Single swaps in a minibinder against a Pseudomonas Knr4/Smi1-like protein

The target was a Knr4/Smi1-like domain-containing protein from Pseudomonas.

Target sequence: MLPYLIESAPSLSAADINRFEQALDVGFPQAFRDFYLATNGGYIDDALNGNDLLLAGFVPIKHGRVPMEQAYRELVEDAPALAGKMPFAFDEGGNYFLLSLDGPDHGKIGLWIMDTEHYHEVAHDFSAFLDRLAG

Starting minibinder, 72 residues: PEELLRRLEEILEEEPDAAEAFERIREEIVEALESGEVDREEAKAALRELSKRFPEPKYMEEYYELMDFLSR

Here is the predicted structure of the unmutated complex.
């Protein structure tokens, strides 16, 4: 079930997503691509969605004040061990949900708590993540 | 649920140590569930609202632990 988001950024084309994948030499899971083609980021509204993950919003690609490309660059600058993990959503405290894009963990979702430097497994793929968000 | 949220807010306003505060918050939630003041979904809603009012990074791991507890 797709969450209802507010203040989504301008829509993406498939070519926009392909260019981002090519720049990083990665392949996004299909469910992740489909989600971003349908809605490019935005904030969650608890009144209209479940929110068992305390999610505040999804990071837009290409657009917005801090697009996913920039969030990724800054994340890896601060924590190089997180290379290959894409920050696509954030919680109420500003911590990132990360999509693994390389190695045996490809497609898995985790949560990075910067203050404690803890990585928490959240879901085995993006569809499971959306199911867990809904509760 | 509004009464539970108010009591949880008072704990965070009174107790600066996150671990001690969340120990007390957990106790309040358990008592409210056991007494029938709230059900599990109402308790989760109170925690979501609390996290919006007190979104300090030091609290987020504690919120996640409590949300997970309430989802079991």
């Amino acid at each position: 079930m797709l969450p209802y988001l507010i203040e989504s950024a301008p829509s993406l084309s498939a070519a926009d997503i392909n260019r981002f994948e090519q720049a990083l030499d990665v392949g996004f899971p299909q469910a992740f691509r489909d989600f971003y083609l349908a809605t490019n980021g935005g904030y969650i509204d608890d009144a209209l969605n479940g929110n068992d993950l305390l999610l505040a919003g999804f990071v837009p690609i290409k657009h917005g004040r801090v697009p996913m490309e920039q969030a990724y660059r800054e994340l890896v600058e601060d924590a190089p061990a997180l290379a290959g993990k894409m920050p696509f959503a954030f919680d109420e405290g500003g911590n990132y949900f990360l999509l693994s894009l390389d190695g045996p963990d490809h497609g898995k979702i985790g949560l990075w708590i910067m203050d404690t430097e803890h990585y928490h497994e959240v879901a085995h793929d993006f569809s499971a993540f959306l199911d867990r968000l809904a509760g | 649920p509004e009464e539970l949220l108010r009591r949880l807010e008072e704990i965070l306003e009174e107790e600066p140590d996150a671990a001690e505060a969340f120990e007390r918050i957990r106790e309040e939630i358990v008592e409210a569930l056991e007494s029938g003041e709230v059900d599990r979904e109402e308790a989760k809603a109170a925690l979501r609202e609390l996290s919006k009012r007190f979104p300090e990074p030091k609290y987020m791991e504690e919120y996640y632990e409590l949300m997970d507890f309430l989802s079991r």

All structures and effects on binding described here are computed estimates, and none was measured.

Design 1. For the R48M swap, the prediction was weakened binding relative to the parent, meaning the best design so far and here the starting sequence. R48, in helix 3 of the binder, had rested against target N51 and L54. With methionine there, the binder could not be placed reliably on the target, so no new contacts could be assigned. Methionine keeps a long, flexible chain but lacks arginine's charge and hydrogen-bond donors, which suggested that nonpolar packing alone was not enough at this position. The swap was dropped.

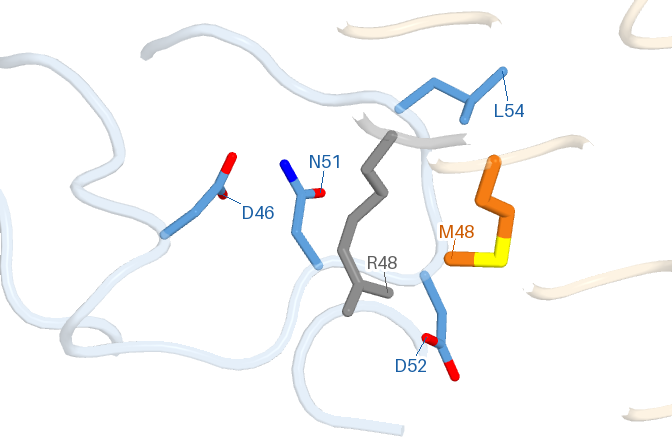
R48M beside target D46, N51, D52 and L54, with the old side chain in gray, the new one in orange and target residues in blue. Dashes in these pictures mark polar contacts in a single prediction; the text counts only contacts that most of the models share.

Design 2. Binding after K58Q was predicted to be about the same as in the parent. Lysine at this position in binder helix 4 only grazed target D115, and glutamine did likewise. Nearby, binder E61 lost its packing against target H118 and H120 without evident cost. The positive charge at position 58 appeared to contribute little despite the neighboring aspartate, and the parent was retained.

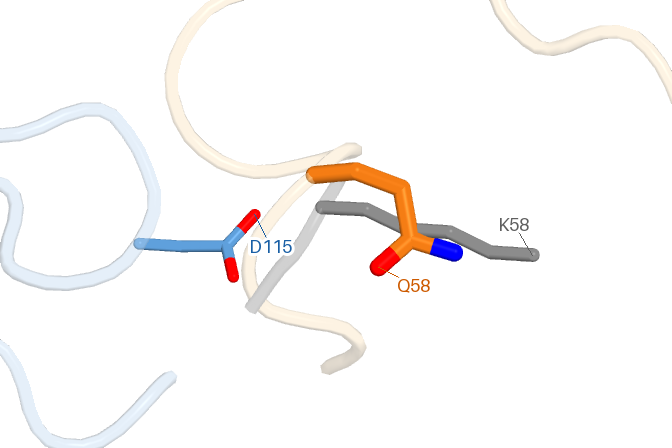
K58Q shown with target D115.

Design 3. The E65L variant was predicted to bind the target far better than the parent. E65, in binder helix 4, had made no consistent target contact, and the leucine only brushed target H120. Larger changes occurred next door, where binder Y64 gained packing against target H120 and V122 and a hydrogen bond to target R132. Packing was lost between binder K52 and target E92, binder M60 and target G93, and binder E61 and target H120. Replacing a charged side chain with a nonpolar one may have let this stretch of helix settle more favorably, since the leucine's own contact seemed too light to explain the gain. This design became the parent.

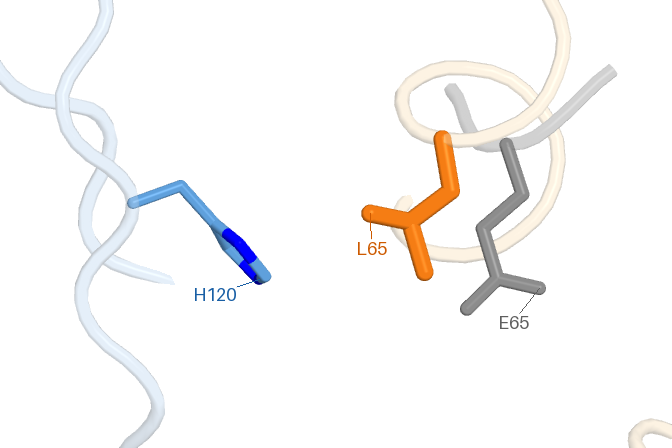
E65L shown with target H120.

Design 4. When Y64F was introduced, the predicted verdict for binding was improvement. The tyrosine, in binder helix 4, had lain against target L111, H120, V122 and R132 and formed a hydrogen bond to R132. Phenylalanine kept the packing with L111, H120 and V122 but gave up the R132 contacts in this model. The hydrogen bond was therefore dispensable, perhaps because this largely nonpolar patch better suited a ring with no hydroxyl to strip of water. Y64F was carried forward with E65L.

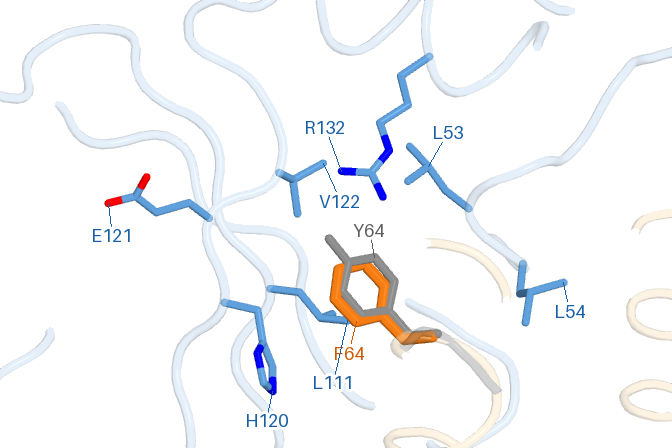
Y64F among target L53, L54, L111, H120, V122 and R132.

Design 5. For F64N, the computed call was greatly weakened binding relative to the parent. The binder's phenylalanine had covered target L111, H120 and V122, whereas the asparagine design yielded no dependable bound arrangement. A short, polar amide is a poor partner for leucine and valine, and the result suggested that the ring was a main hydrophobic anchor. F64 was kept.

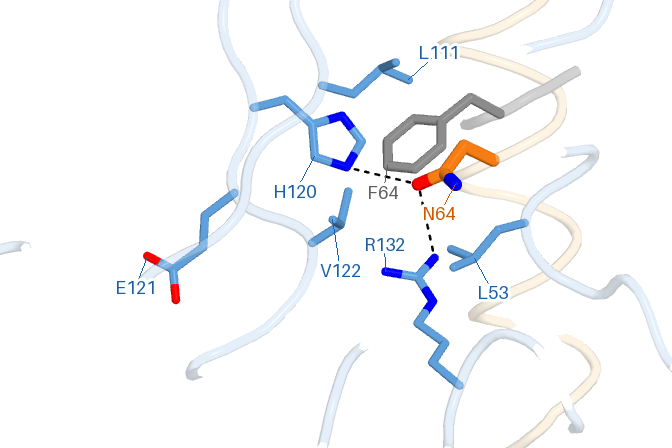
F64N with target L53, L111, H120, V122 and R132.

Design 6. Binding after D68Q was predicted to be far weaker than in the parent. D68, one turn beyond F64 in binder helix 4, had formed a salt bridge with target R132. With glutamine, the binder's position on the target became uncertain. Glutamine can form hydrogen bonds but is neutral and longer than aspartate, so the loss of the charge pair was the likely cause, although the added length may also have mattered. The swap was not kept.

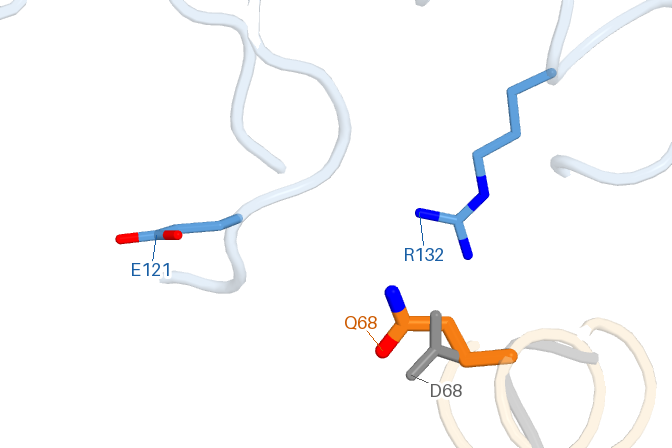
D68Q laid onto the parent's pose, with target E121 and R132.

Design 7. The F64I variant was expected to bind the target far worse than the parent. Isoleucine lay against target L53 in place of the ring's partners, target L111, H120 and V122. Elsewhere, binder R48 gained a hydrogen bond to the backbone of target G50, and binder P57 and M60 gained packing against target D115 and G93, respectively. Binder E61 lost its packing with target H118. Hydrophobicity alone thus seemed insufficient at position 64, where the shorter, branched side chain probably lacked the reach and flat face of a ring. The parent was unchanged.

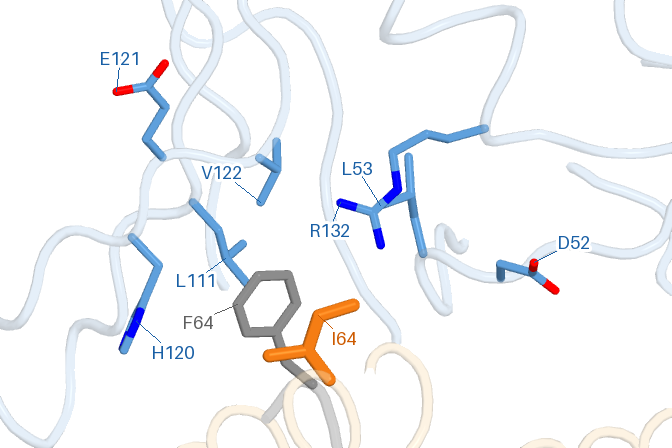
F64I among target D52, L53, L111, H120, V122 and R132.

Design 8. With K58R introduced, the modelled verdict was essentially no change in binding. Arginine, like the binder's lysine before it, made only glancing contact with target D115. Its broader charged group can pair well with a carboxylate, but no salt bridge appeared, consistent with a side chain at the rim of the interface. K58 was retained.

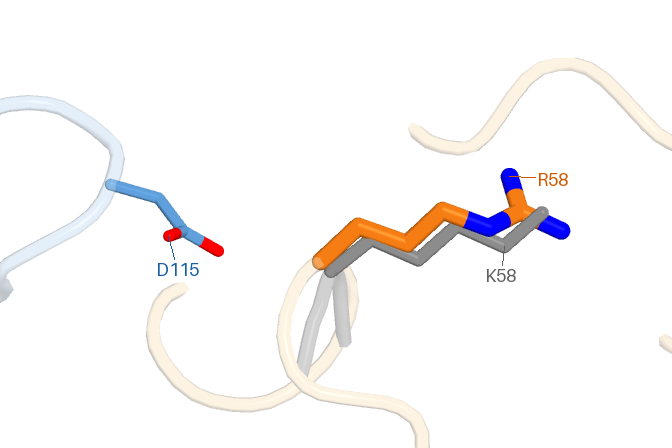
K58R shown with target D115.

Design 9. For Y63L, the prediction was improved binding relative to the parent. The tyrosine, in binder helix 4, had packed against target L54, which the smaller leucine scarcely reached. The gains lay elsewhere: binder R48 formed hydrogen bonds to the backbone of target G50 and N51, and P55, in a binder loop, came to rest against target E92. Removing the bulky ring may have allowed helix 3 and the adjoining loop to fit more closely. The design carrying Y63L/Y64F/E65L became the parent.

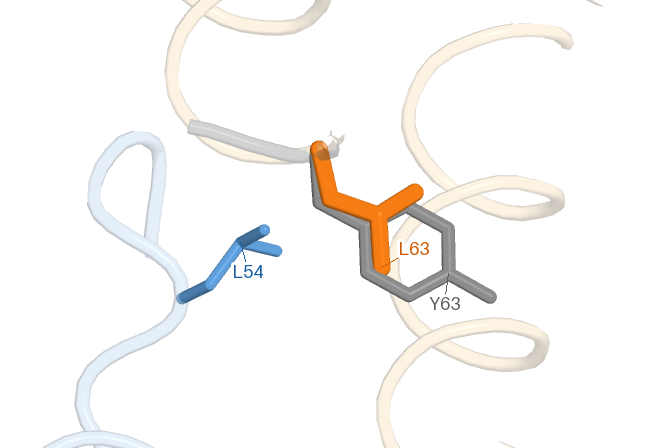
Y63L shown with target L54.

Design 10. Binding after E61G was computed to be far weaker than in the parent. E61, in binder helix 4, had formed hydrogen bonds with target T116, H118 and H120 while packing against target I113 and both histidines. Glycine retained only a faint contact with I113, and binder R48 also lost its hydrogen bond to the backbone of target N51. Removal of the carboxylate's network was the most plausible cause, and glycine's low helix propensity may have added to it. The swap was discarded.

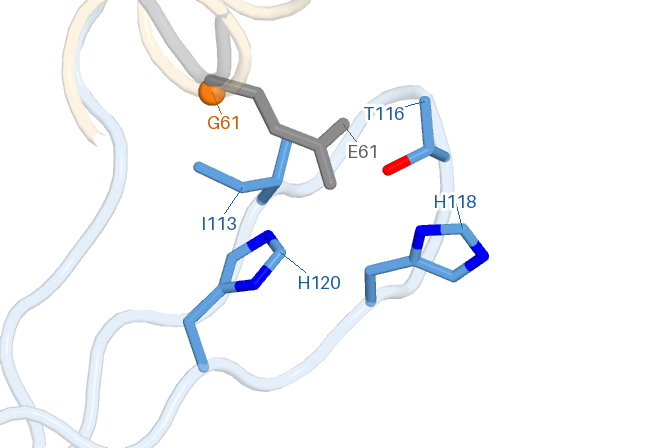
E61G with target I113, T116, H118 and H120.

Design 11. The R53E variant was predicted to bind the target about as well as the parent. Neither arginine nor glutamate at this position in binder helix 3 made a lasting target contact. That separation from the interface probably explained why even a charge reversal was tolerated. The parent was retained.

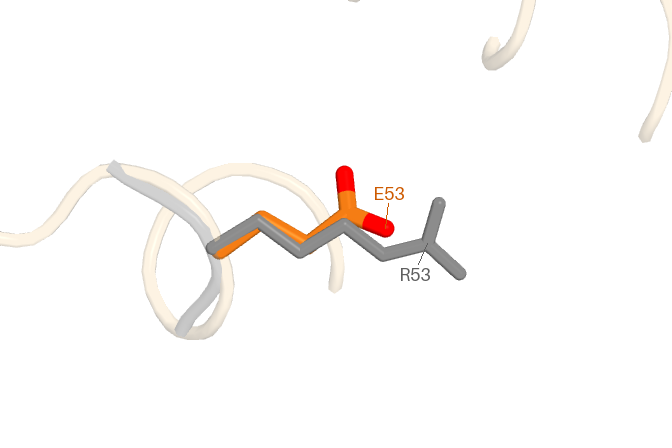
R53E, with no target residue close enough to be drawn.

Design 12. When K58I was introduced, the expected result for binding was little or no change. In the current parent, binder K58 formed a backbone hydrogen bond with target D115, whereas isoleucine packed against target T116 instead. The exchange brought no net benefit. Together with the glutamine and arginine designs, this suggested that position 58 was fairly indifferent to side-chain chemistry, and the swap was not adopted.

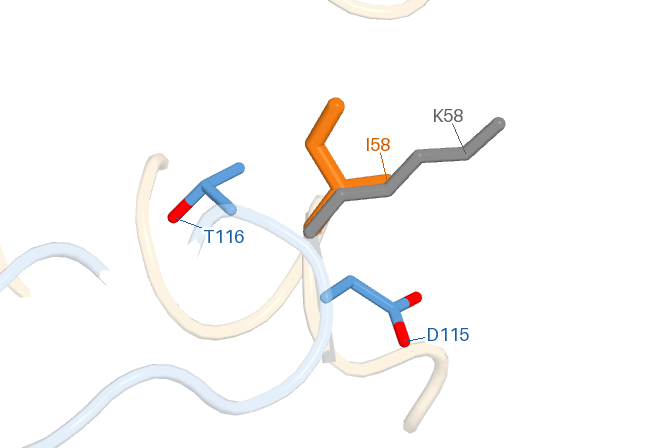
K58I shown with target D115 and T116.

Design 13. For S71H, the modelled call was weakened binding relative to the parent. S71, near the end of binder helix 4, had formed a hydrogen bond with target D52, which histidine merely skimmed. The small hydroxyl apparently met the carboxylate at a distance and angle that the larger ring could not reproduce. S71 was kept.

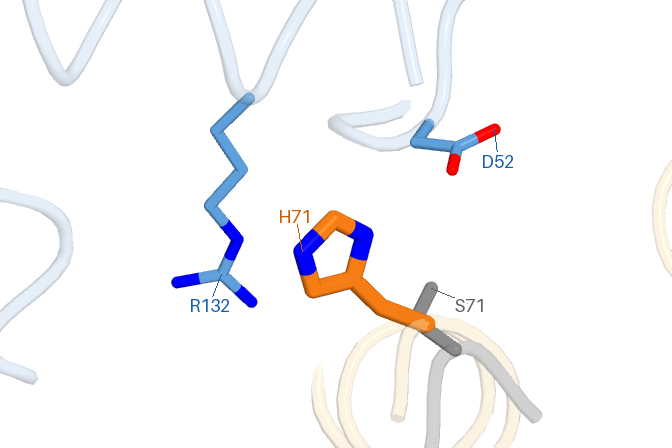
S71H shown with target D52 and R132.

Design 14. Binding after E61D was predicted to be much weaker than in the parent. The binder's glutamate had reached target I113, T116, H118 and H120, but the aspartate design gave no trustworthy model of the complex. Aspartate has the same charge and is shorter by one methylene group. Negative charge alone was therefore insufficient, and the carboxylate probably needed glutamate's full length to meet its hydrogen-bond partners. The parent stood.

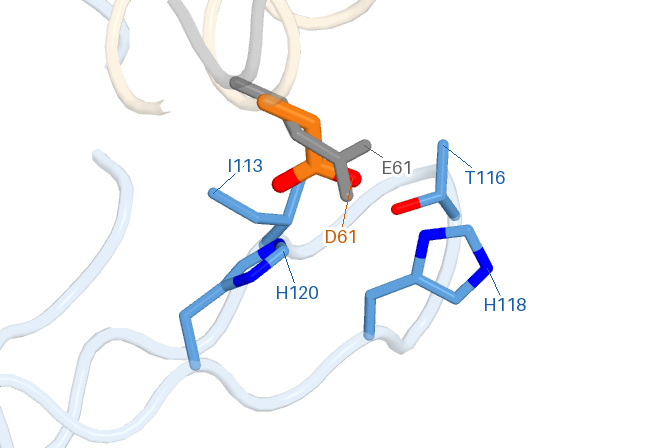
E61D laid onto the parent's pose, with target I113, T116, H118 and H120.

Design 15. The E61K variant was expected to bind the target far worse than the parent. Again the binder could not be positioned with confidence. Lysine has ample length, but its charged amine only donates hydrogen bonds, so it presumably could not replace glutamate as an acceptor for target T116, H118 and H120. Removing, shortening and reversing the charge of this side chain had each carried a large predicted cost, and E61 was retained.

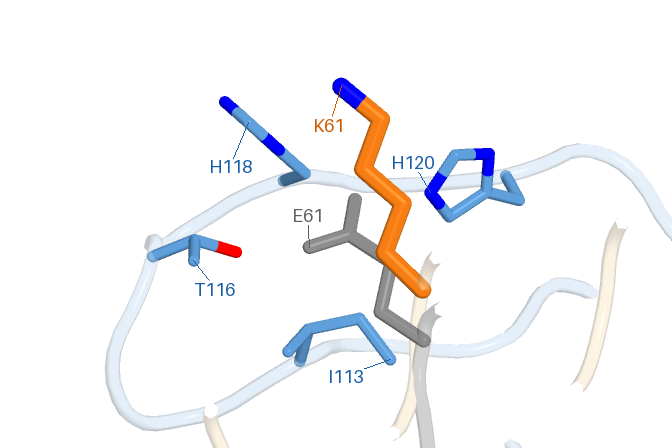
E61K laid onto the parent's pose, with target I113, T116, H118 and H120.

Design 16. With V30L introduced, the computed verdict was no appreciable change in binding. Position 30 lay in binder helix 2, and neither valine nor leucine engaged the target consistently. A conservative hydrophobic swap outside the contacting helices had no obvious way to affect the interface, and it was not carried forward.

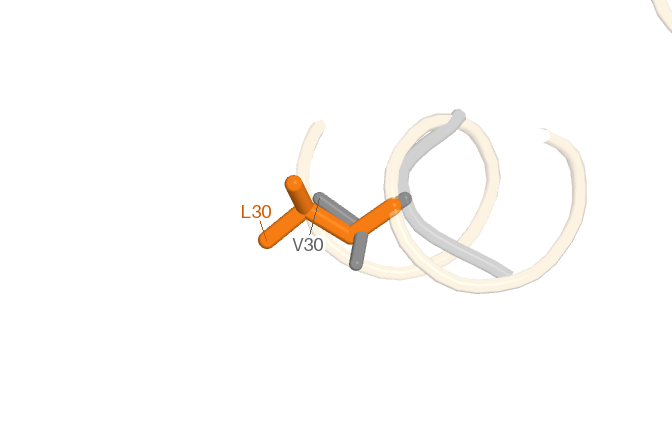
V30L, with no target residue near enough to be shown.

Design 17. For R48S, the prediction was greatly weakened binding relative to the parent. By this stage, binder R48 packed against target D46, N51 and L54, formed hydrogen bonds to the backbone of target G50 and N51, and made a salt bridge with target D52. The serine design had no reliable placement. Serine lacks both the reach and the charge for these contacts, and the predicted loss with methionine in an earlier parent suggested that a long chain alone would not substitute. R48 was kept.

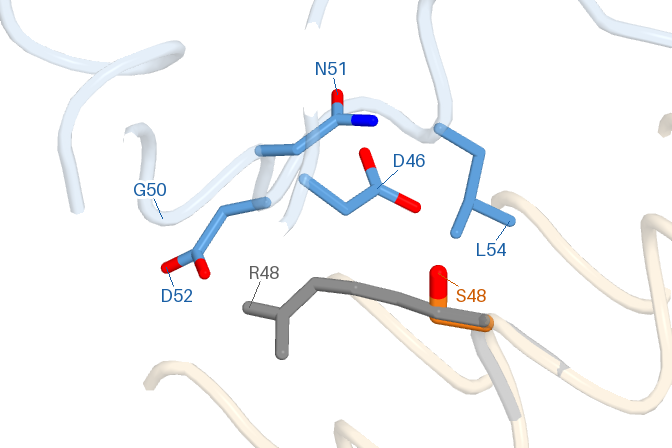
R48S laid onto the parent's pose, with target D46, G50, N51, D52 and L54.

Design 18. Binding after S51Y was predicted to be weaker than in the parent. S51, in binder helix 3, had made only marginal contact with target L54 and E92. Tyrosine packed against target E92 and formed a hydrogen bond to its backbone. However, binder R48 lost its hydrogen bonds to the backbone of target G50 and N51, and binder P57 lost its packing with target D115. The large ring may have shifted the binder enough to disrupt contacts worth more than those it added. The swap was dropped.

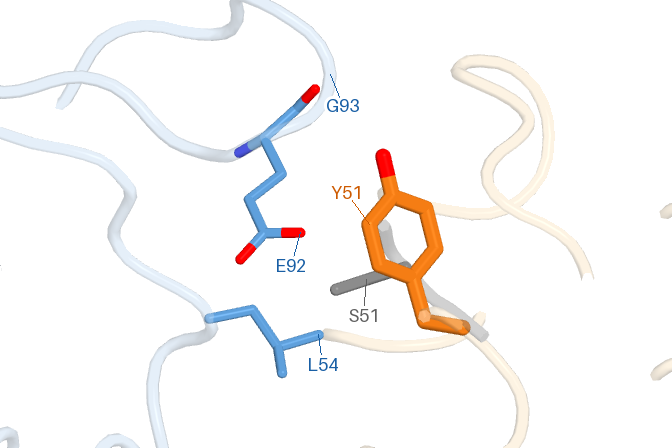
S51Y shown with target L54, E92 and G93.

The best design overall was design 9, which carried Y63L/Y64F/E65L. It was predicted to bind far better than the starting minibinder, and its interface was modelled with confidence.

Final sequence: PEELLRRLEEILEEEPDAAEAFERIREEIVEALESGEVDREEAKAALRELSKRFPEPKYMEELFLLMDFLSR

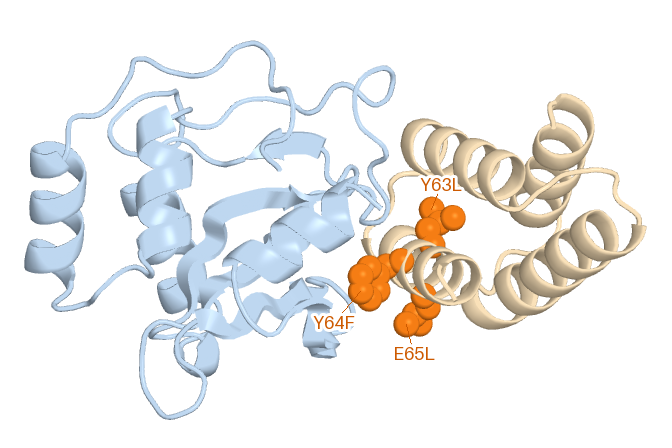
The final complex, with the target in pale blue, the binder in pale orange and the side chains that differ from the start as orange spheres.

The predictions favored a binder anchored by R48, E61, F64 and D68. Position 48 called for arginine to engage the target loop around G50, N51 and D52, and position 61 for glutamate to reach target T116, H118 and H120. Position 64 needed an aromatic ring, preferably phenylalanine, over target L111, H120 and V122, while aspartate at 68 paired with target R132. Serine at 71 supplied a supporting hydrogen bond to target D52. The final model also showed salt bridges from binder K44 and K52 to target D52 and D46, respectively, and binder M60 and M67 against target L54, but these positions were not varied.

Around the anchors, the predictions preferred leucine at binder positions 63 and 65, apparently because it helped other residues fit, while positions 30, 53 and 58 tolerated the swaps tried. They argued against shortening E61 or reversing its charge, neutralizing R48 or D68, removing the ring at 64, and placing bulky side chains at 51 or 71.